# Design review: an antibody Fv against a GNAT family acetyltransferase

A glutamate on a loop, set in a stretch rich in acidic residues and lysines, marked the binding site on this target, a GNAT family acetyltransferase from Eubacteriales. Elsewhere in the site, helices and strands formed a largely nonpolar surface.

Target sequence: MTAEHTIRKMKAEDLDVVMEIWLDTNMRAHNFISQSYWEDNVQSVRDMISKAEVYVWEEDIGGAIRGFIGLCGNDVGGIFVSSTAQSAGIGSALMAHVKKIRQSLTLTVYEKNKRAVRFYEHERFRIKSETVDENTKEKEFIMVWKAQGQTD

Starting design: VH: QVQLVQSGAEVKKPGASVKVSCKASGYTSTSYILNWMRQAPGQGLEWMGWIFTENGKTTYADKFQGRVTFTLDTSISTAYMELSRLRSDDTAVYYCARMEEDEDTGKKTMIWGQGTLVTVSS VL: DVVMTQSPLSLPVTLGQPASISCRSSQSLWRGFLPRGLHWYLQKPGQSPQLLIYEVSYRASGVPDRFSGSGSGTDFTLKISRVEAEDVGVYYCMQNLEVPYTFGQGTKLEIK

Here is the predicted structure of the unmutated complex.
């Protein structure tokens, strides 16, 4: 079920709800990493998100923000969707938005986050390389996407 | 407490190979990333690559690809870095290093070997 | 390769005074909005390097709280609130998000 929505740039007043989605999503998606790791990073991430290029998915009725995507250059910092809305195509809509304004995208995702890996593969990202996050000891994929027809 | 003890200094001629050892002592995890760095005299630090001890997977900086090999002998808790076809600009102190977590505080630290001077001269 | 550029390269400081070192990267150093991949090392004279700050702002074990790190994206700063004699050495920033991992040129801190 796709709710009527607007994708727009994040406003300063959105930051609290964006941070709630960020924290909840990471804790749910990464149960192989301690919750204190995510909680300890909240302030630093808040500072980074406030300066980043962030787009929010906002319900037209009620104005609830249900997801966001953040960029730093061509790097996707992540796509984050509220746990109550994850099957509504919000992630695909956010990705489609940023694909209109970029010729290529790069991201990193934990190998154990199988749902996210499948989502990015469905979104036409491919695995470029593998690495290990030295902080968590968890394996990661570096994934890339390029706009169709791009050869150079 | 974990310590990394490296093999002693070496003098080599151009075209030779050198093999530097890095032995872990003390109680340690068996799954970690071991980094190799070098530092030419009076210069900054240069990363050469790493080996992941869990599976032996290696990653080499492109500059060293084809000349460097990292290996493990887990029976004696020792890693090796072999650099072949040595040139005079390979003269440097070579370091192994790994990240550790302090059990008391949960904070990270980095354990470095003492360094191994390799001198390449004709 | 990600280029790490430090400023200043030479930093004479009076004991007890603050010091600040800048590090800029040629590419963004964070992934997943996490402050990771940027680290600070100190190499004291005649010693192996030692970790000071990891993941932008976390002090390594045993590092006094007069050291602090900050920054985001491509611009990062190490601060020493009050320089002590034991702080002499060369400071390096380093990124480990993209292979090859790369270091800044180093900043030599000296007591004047």
């Amino acid at each position: 079920m796709t709710a009527e929505h607007t994708i727009r740039k994040m406003k300063a007043e959105d930051l609290d709800v964006v941070m709630e989605i960020w924290l909840d999503t990471n804790m749910r998606a990464h149960n192989f990493i301690s919750q204190s790791y995510w909680e300890d990073n909240v302030q630093s991430v808040r500072d980074m998100i406030s300066k980043a290029e962030v787009y929010v998915w906002e319900e037209d009725i009620g104005g609830a923000i249900r997801g966001f995507i953040g960029l730093c250059g061509n790097d996707v910092g992540g796509i984050f969707v509220s746990s109550t809305a994850q099957s509504a195509g919000i992630g695909s809509a956010l990705m489609a938005h940023v694909k209109k304004i970029r010729q290529s995208l790069t991201l990193t995702v934990y190998e154990k986050n199988k749902r996210a890996v499948r989502f990015y593969e469905h979104e036409r990202f491919r695995i470029k390389s593998e690495t290990v996050d030295e902080n968590t000891k968890e394996k990661e994929f570096i994934m890339v996407w390029k706009a169709q027809g791009q050869t150079d | 407490q974990v310590q990394l003890v490296q093999s002693g200094a070496e003098v080599k001629k151009p075209g030779a190979s050198v093999k530097v050892s890095c032995k872990a002592s003390g109680y340690t995890s068996t799954s970690y990333i071991l980094n190799w760095m070098r530092q030419a005299p009076g210069q900054g630090l240069e990363w050469m690559g790493w080996i992941f001890t869990e599976n032996g997977k290696t990653t080499y900086a492109d500059k060293f690809q084809g000349r460097v090999t990292f290996t493990l002998d887990t029976s004696i808790s020792t890693a090796y870095m072999e650099l072949s076809r040595l040139r005079s600009d390979d003269t440097a102190v070579y370091y192994c290093a790994r990240m550790e977590e302090d059990e008391d505080t949960g904070k990270k630290t980095m354990i470095w070997g003492q360094g191994t001077l390799v001198t390449v001269s004709s | 390769d990600v280029v790490m550029t430090q400023s200043p390269l030479s930093l004479p400081v009076t004991l007890g005074q603050p010091a600040s070192i800048s590090c800029r990267s040629s590419q963004s150093l964070w992934r997943g909005f996490l402050p990771r991949g940027l680290h600070w090392y100190l190499q004291k004279p005649g010693q192996s390097p030692q970790l000071l700050i990891y993941e932008v702002s976390y002090r390594a074990s045993g590092v006094p709280d007069r050291f602090s790190g900050s920054g985001s994206g491509t611009d990062f700063t190490l601060k020493i609130s009050r320089v002590e004699a034991e702080d002499v050495g060369v400071y390096y920033c380093m990124q480990n998000l993209e292979v090859p991992y790369t270091f800044g040129q180093g900043t030599k801190l000296e007591i004047k």

Structures and outcomes alike came from a prediction model, not from measurement. Numbering is sequential along each chain, and binder residues are labelled heavy or light.

At the start, heavy I33 and N35 met that glutamate, target E134. In CDR-L1, light W30, F33 and L34 covered the nonpolar surface, while light R31 and R36 paired with acidic target residues.

1. The first variant combined heavy M to K at position 110 with light W to R at position 30. By the model's reckoning, it was a stronger binder than the start. In CDR-H3, heavy M110 had made no steady contact, whereas the lysine formed a salt bridge with target E134. Light R30 kept the tryptophan's contact with target C72 but lost target M48. The new charge pair was a plausible source of the gain, though this variant alone could not separate the mutations. Both were carried forward.

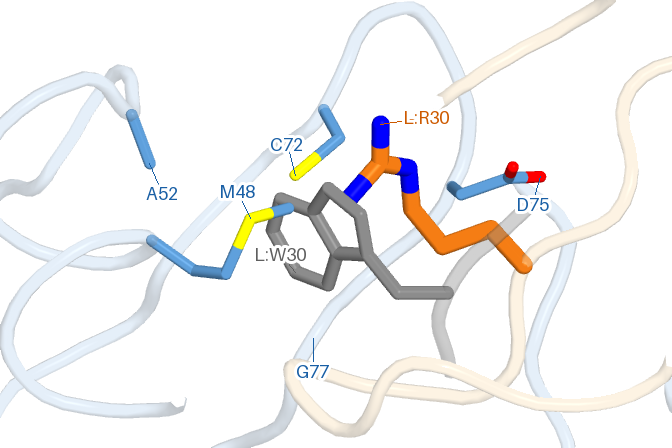
Light W to R at position 30, with the old side chain gray, the new one orange and target M48, A52, C72, D75 and G77 blue. Only one of the repeated predictions is pictured each time, with dashes for its possible hydrogen bonds; only those that persist from model to model count as bonds in the text.

2. When heavy K to M at position 110 was introduced, the predicted complex was weaker than with the running best. The salt bridge to target E134 disappeared, along with the hydrogen bond from heavy N35 to that glutamate and heavy-chain contacts with target V132 and K137. This reversal isolated the lysine's contribution and suggested that it steadied the surrounding interface too. The lysine stayed.

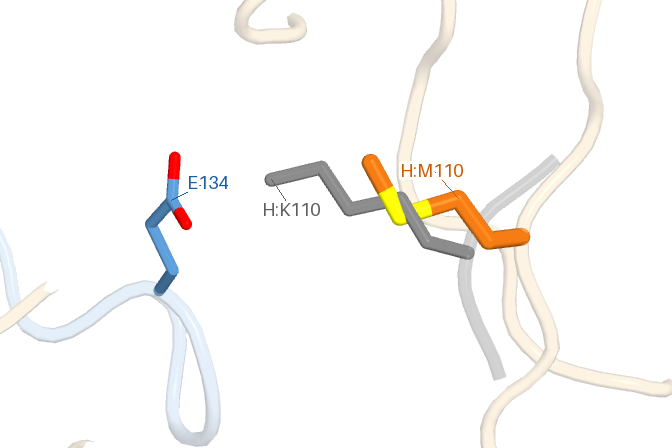
Heavy K to M at position 110, beside target E134.

3. In the computational screen, light R to I at position 36 was predicted to weaken binding. The CDR-L1 arginine had lain against target D133 and formed salt bridges with target D133 and E140. Isoleucine, short and uncharged, found no lasting partner, and light Y58 also lost its hydrogen bond to target N41. New contacts elsewhere apparently did not make up for the missing charge pairing.

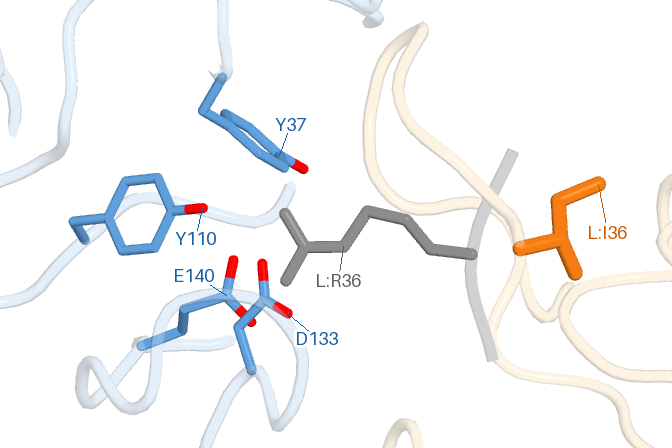
Light R to I at position 36, with target Y37, Y110, D133 and E140.

4. The variant with light F to S at position 33 was, by the model's estimate, a far weaker binder than the running best. The phenylalanine had nestled among target V45, I49, G70, G77 and F80, where glycines can let a flat ring approach the strand backbone. A small polar serine probably left that space unfilled, but the model could not place the variant reliably, so its contacts were unknown.

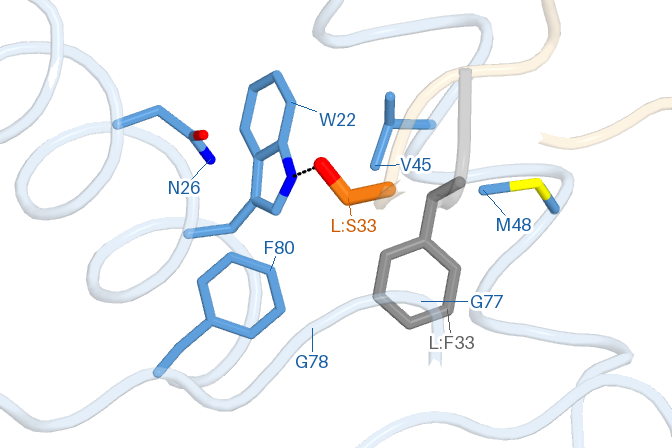
Light F to S at position 33, with target residues including V45, M48, G77 and F80.

5. With heavy S to F at position 29 and heavy F to N at position 52 introduced together, the modelled complex was weaker. The original residues, in CDR-H1 and CDR-H2, had only grazed target K137, and neither replacement held a contact. A backbone hydrogen bond between heavy S31 and target K137 was lost, while one appeared between light N96 and target T131. These small shifts did not clearly explain the result or implicate either mutation.

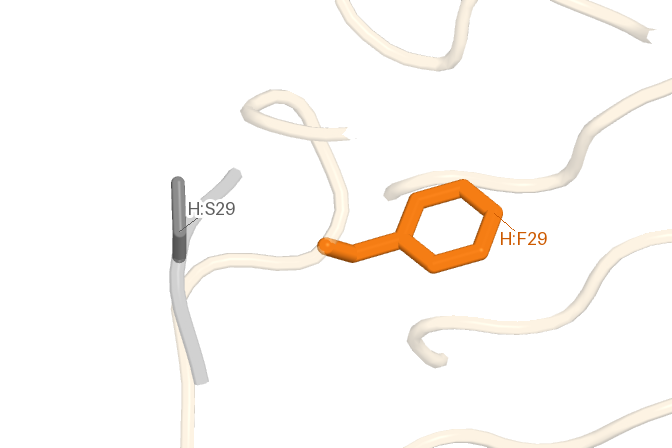
Heavy S to F at position 29, with the old binder laid onto the new pose and no target residue near enough to draw.

6. In the screen, heavy K to R at position 110 was predicted to leave binding about the same. Arginine formed a salt bridge with target E134, just as lysine had. Taken with the methionine variant, this implied that the positive charge mattered more than the shape of the group carrying it. The running best kept its lysine.

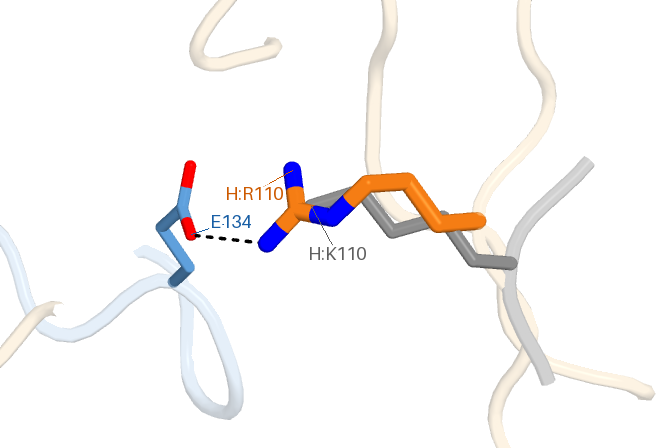
Heavy K to R at position 110, beside target E134.

7. Light R to I at position 36, paired with light E to Y at position 55, gave what the model judged a far weaker binder. Light R36 had bridged to target D133 and E140, and light E55, in CDR-L2, had hydrogen-bonded to target N135 while sitting near the like charge of target D133. No dependable pose emerged for the variant. The drop exceeded that for isoleucine alone, suggesting that the bulky tyrosine added harm, at least in this combination.

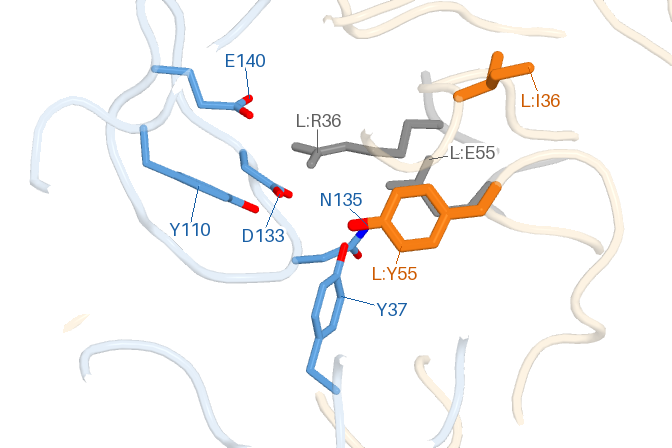
Light E to Y at position 55 and R to I at position 36, laid onto the earlier design's pose, with target D133, N135 and E140.

8. When light F to R at position 33 was introduced, the computed complex was far weaker. The ring had rested on the nonpolar surface around target V45, I49 and F80, and the arginine variant could not be positioned with confidence. Size alone seemed insufficient here, probably because burying a charge among such residues is costly.

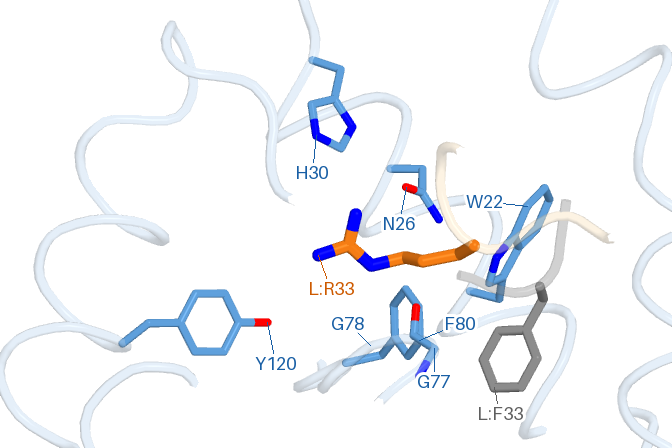
Light F to R at position 33, with target residues including W22, G77, G78 and F80.

9. Heavy W to L at position 50, screened with light F to H at position 33, was predicted to weaken binding. In CDR-H2, leucine preserved the tryptophan's packing against target V132. Histidine still reached target I49, G70 and G77, but no longer V45 or F80. Its smaller, more polar ring may have been a partial substitute for phenylalanine, although the loss could not be assigned to either mutation.

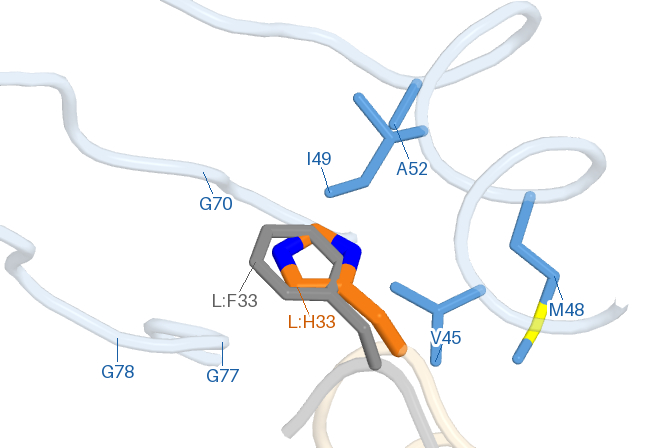
Light F to H at position 33, with target residues including V45, I49, G70 and G77.

10. By the model's reckoning, heavy K to M at position 57 made a stronger binder than the running best. The CDR-H2 lysine had formed a salt bridge with target E130 but also sat close to the positive charge of target K139. Methionine lay against both. Heavy I33, heavy F52 and light L34 gained packing on target K137, V132 and W22 respectively, while light E55 lost its hydrogen bond to target N135. Relief of repulsion and added packing probably outweighed the lost salt bridge. The mutation was carried forward.

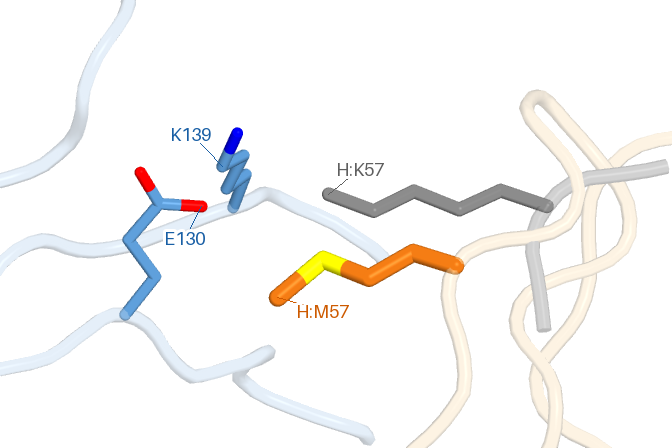
Heavy K to M at position 57, with target E130 and K139.

11. Once light N to R at position 96 was introduced, the predicted complex was far weaker. The CDR-L3 asparagine had only brushed target E134, and arginine pressed against it without forming a salt bridge. Packing was lost between heavy I33 and target K137, and between light R36 and target D133. The long side chain may have crowded a glutamate already paired with heavy K110.

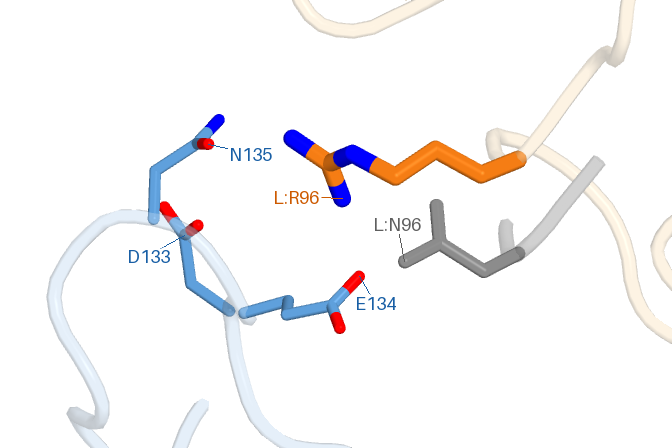
Light N to R at position 96, with target D133, E134 and N135.

12. In the screen, heavy F to L at position 52 with light G to A at position 32 was predicted to weaken binding greatly. Heavy L52 gave up the ring's contact with target V132 and scarcely reached target K139. In CDR-L1, the glycine's backbone hydrogen bond to target D75 gave way to backbone bonds with target W22 and G77, and the alanine touched target F80. This looked like a reseating of the loop, but either mutation could have contributed to the loss.

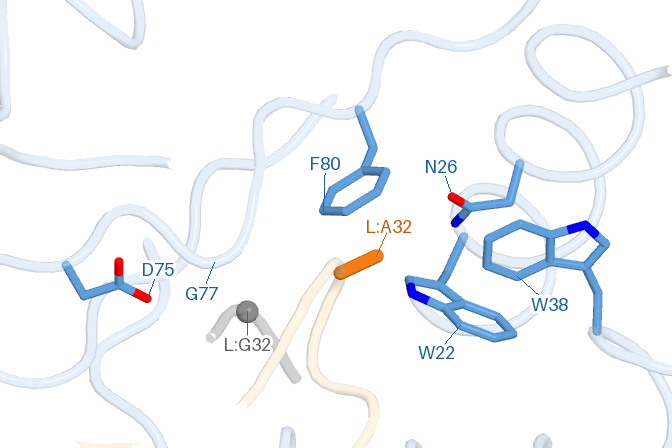
Light G to A at position 32, with target residues including W22, D75, G77 and F80.

13. The variant with light F to L at position 33 and light R to K at position 36 was computed to be a far weaker binder. Leucine retained target I49, G77 and F80 but lost V45, M48 and G70. Lysine kept the salt bridge to target D133 but not the one to E140. Both mutations preserved chemical class, so the breadth of the ring, the reach of the guanidinium group, or both appeared to matter.

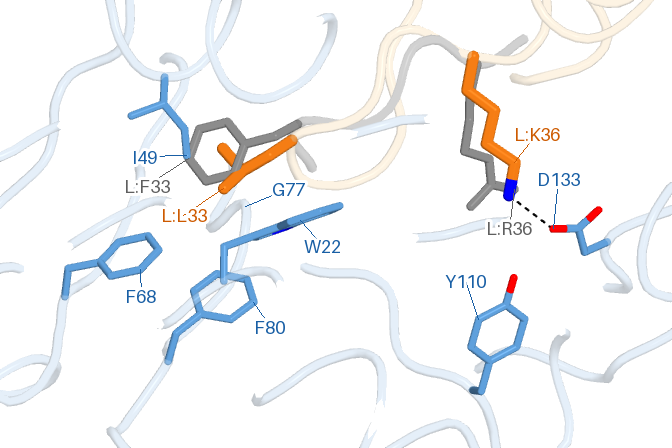
Light F to L at position 33 and R to K at position 36, with target residues including I49, G77, F80 and D133.

14. When light G to R at position 32 was introduced, the modelled complex was far weaker. Arginine packed against and hydrogen-bonded to target Y110 and formed a salt bridge with target E140. However, the backbone bond to target D75 was gone, as was the packing of light R36 against target D133. The attractive new contacts probably came at the expense of the loop's fit.

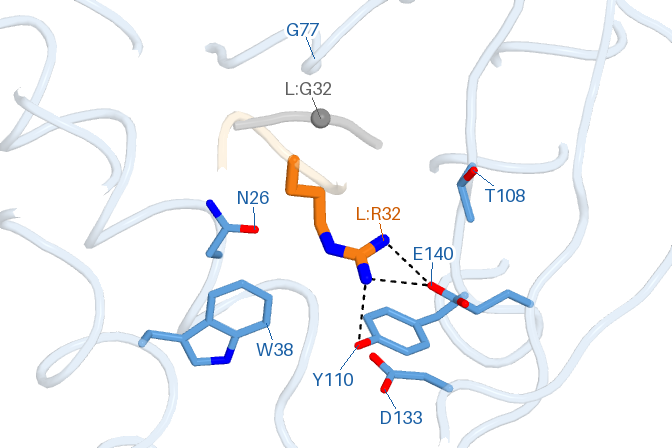
Light G to R at position 32, with target residues including Y110, D133 and E140.

15. The screen predicted that light G to L at position 32 would weaken binding sharply. Like alanine, leucine traded the backbone bond to target D75 for bonds to target W22 and G77, and it leaned on target W38 and F80. Every replacement of this glycine also brought light P35 onto target M48 and parted heavy I33 from target K137. That shared pattern suggested that a side chain here shifted the binder, whatever its chemistry.

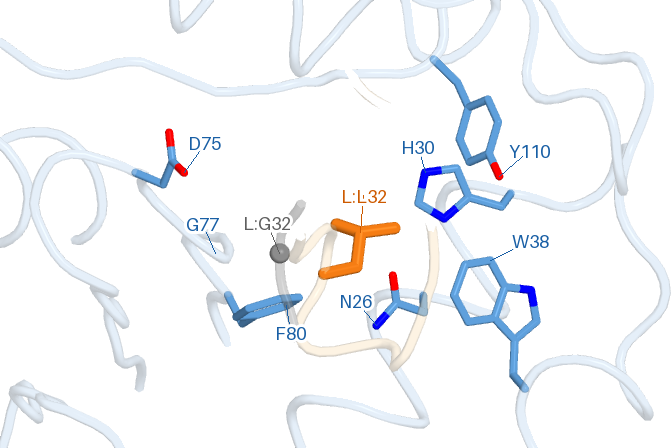
Light G to L at position 32, with target residues including W38, D75, G77 and F80.

16. By the model's estimate, the variant with heavy S to K at position 31 was a stronger binder than the running best. The CDR-H1 serine had made only glancing contact with target K137. Lysine lay along that residue, hydrogen-bonded to its backbone and formed a salt bridge with target E138. It also approached the like charge of target K112, but a new salt bridge from heavy E54 to that residue may have offset the repulsion. The mutation was kept.

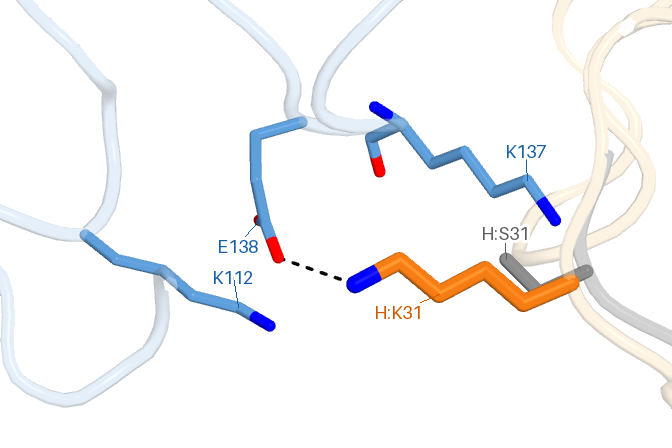
Heavy S to K at position 31, with target K112, K137 and E138.

Variant 16 was the best overall, and its predicted binding was far better than that of the start, with a confidently modelled interface. It carried heavy S to K at position 31, K to M at position 57 and M to K at position 110, plus light W to R at position 30.

Final design: VH: QVQLVQSGAEVKKPGASVKVSCKASGYTSTKYILNWMRQAPGQGLEWMGWIFTENGMTTYADKFQGRVTFTLDTSISTAYMELSRLRSDDTAVYYCARMEEDEDTGKKTKIWGQGTLVTVSS VL: DVVMTQSPLSLPVTLGQPASISCRSSQSLRRGFLPRGLHWYLQKPGQSPQLLIYEVSYRASGVPDRFSGSGSGTDFTLKISRVEAEDVGVYYCMQNLEVPYTFGQGTKLEIK

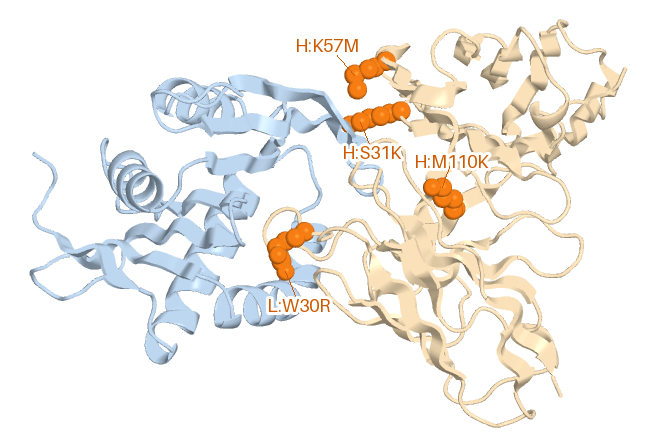
The whole final complex, with the target pale blue, the binder pale orange and the side chains that differ from the start as orange spheres.

On the light chain, the predictions favored keeping the core of CDR-L1 intact. That meant phenylalanine at position 33 for the nonpolar surface around target V45, I49, G70 and G77, glycine at position 32 with its backbone bond to target D75, and arginine at position 36 to span target D133 and E140. Light R30 was retained, but its own value was never established.

On the heavy chain, they favored matching each local charge: lysine or arginine at position 110 for target E134, lysine at position 31 for target E138 and the backbone of K137, and neutral methionine at position 57, where target E130 and K139 presented opposite charges. They argued against a side chain at light 32, a small or charged residue at light 33, arginine at light 96, and removal of the positive charge at light 36 or heavy 110.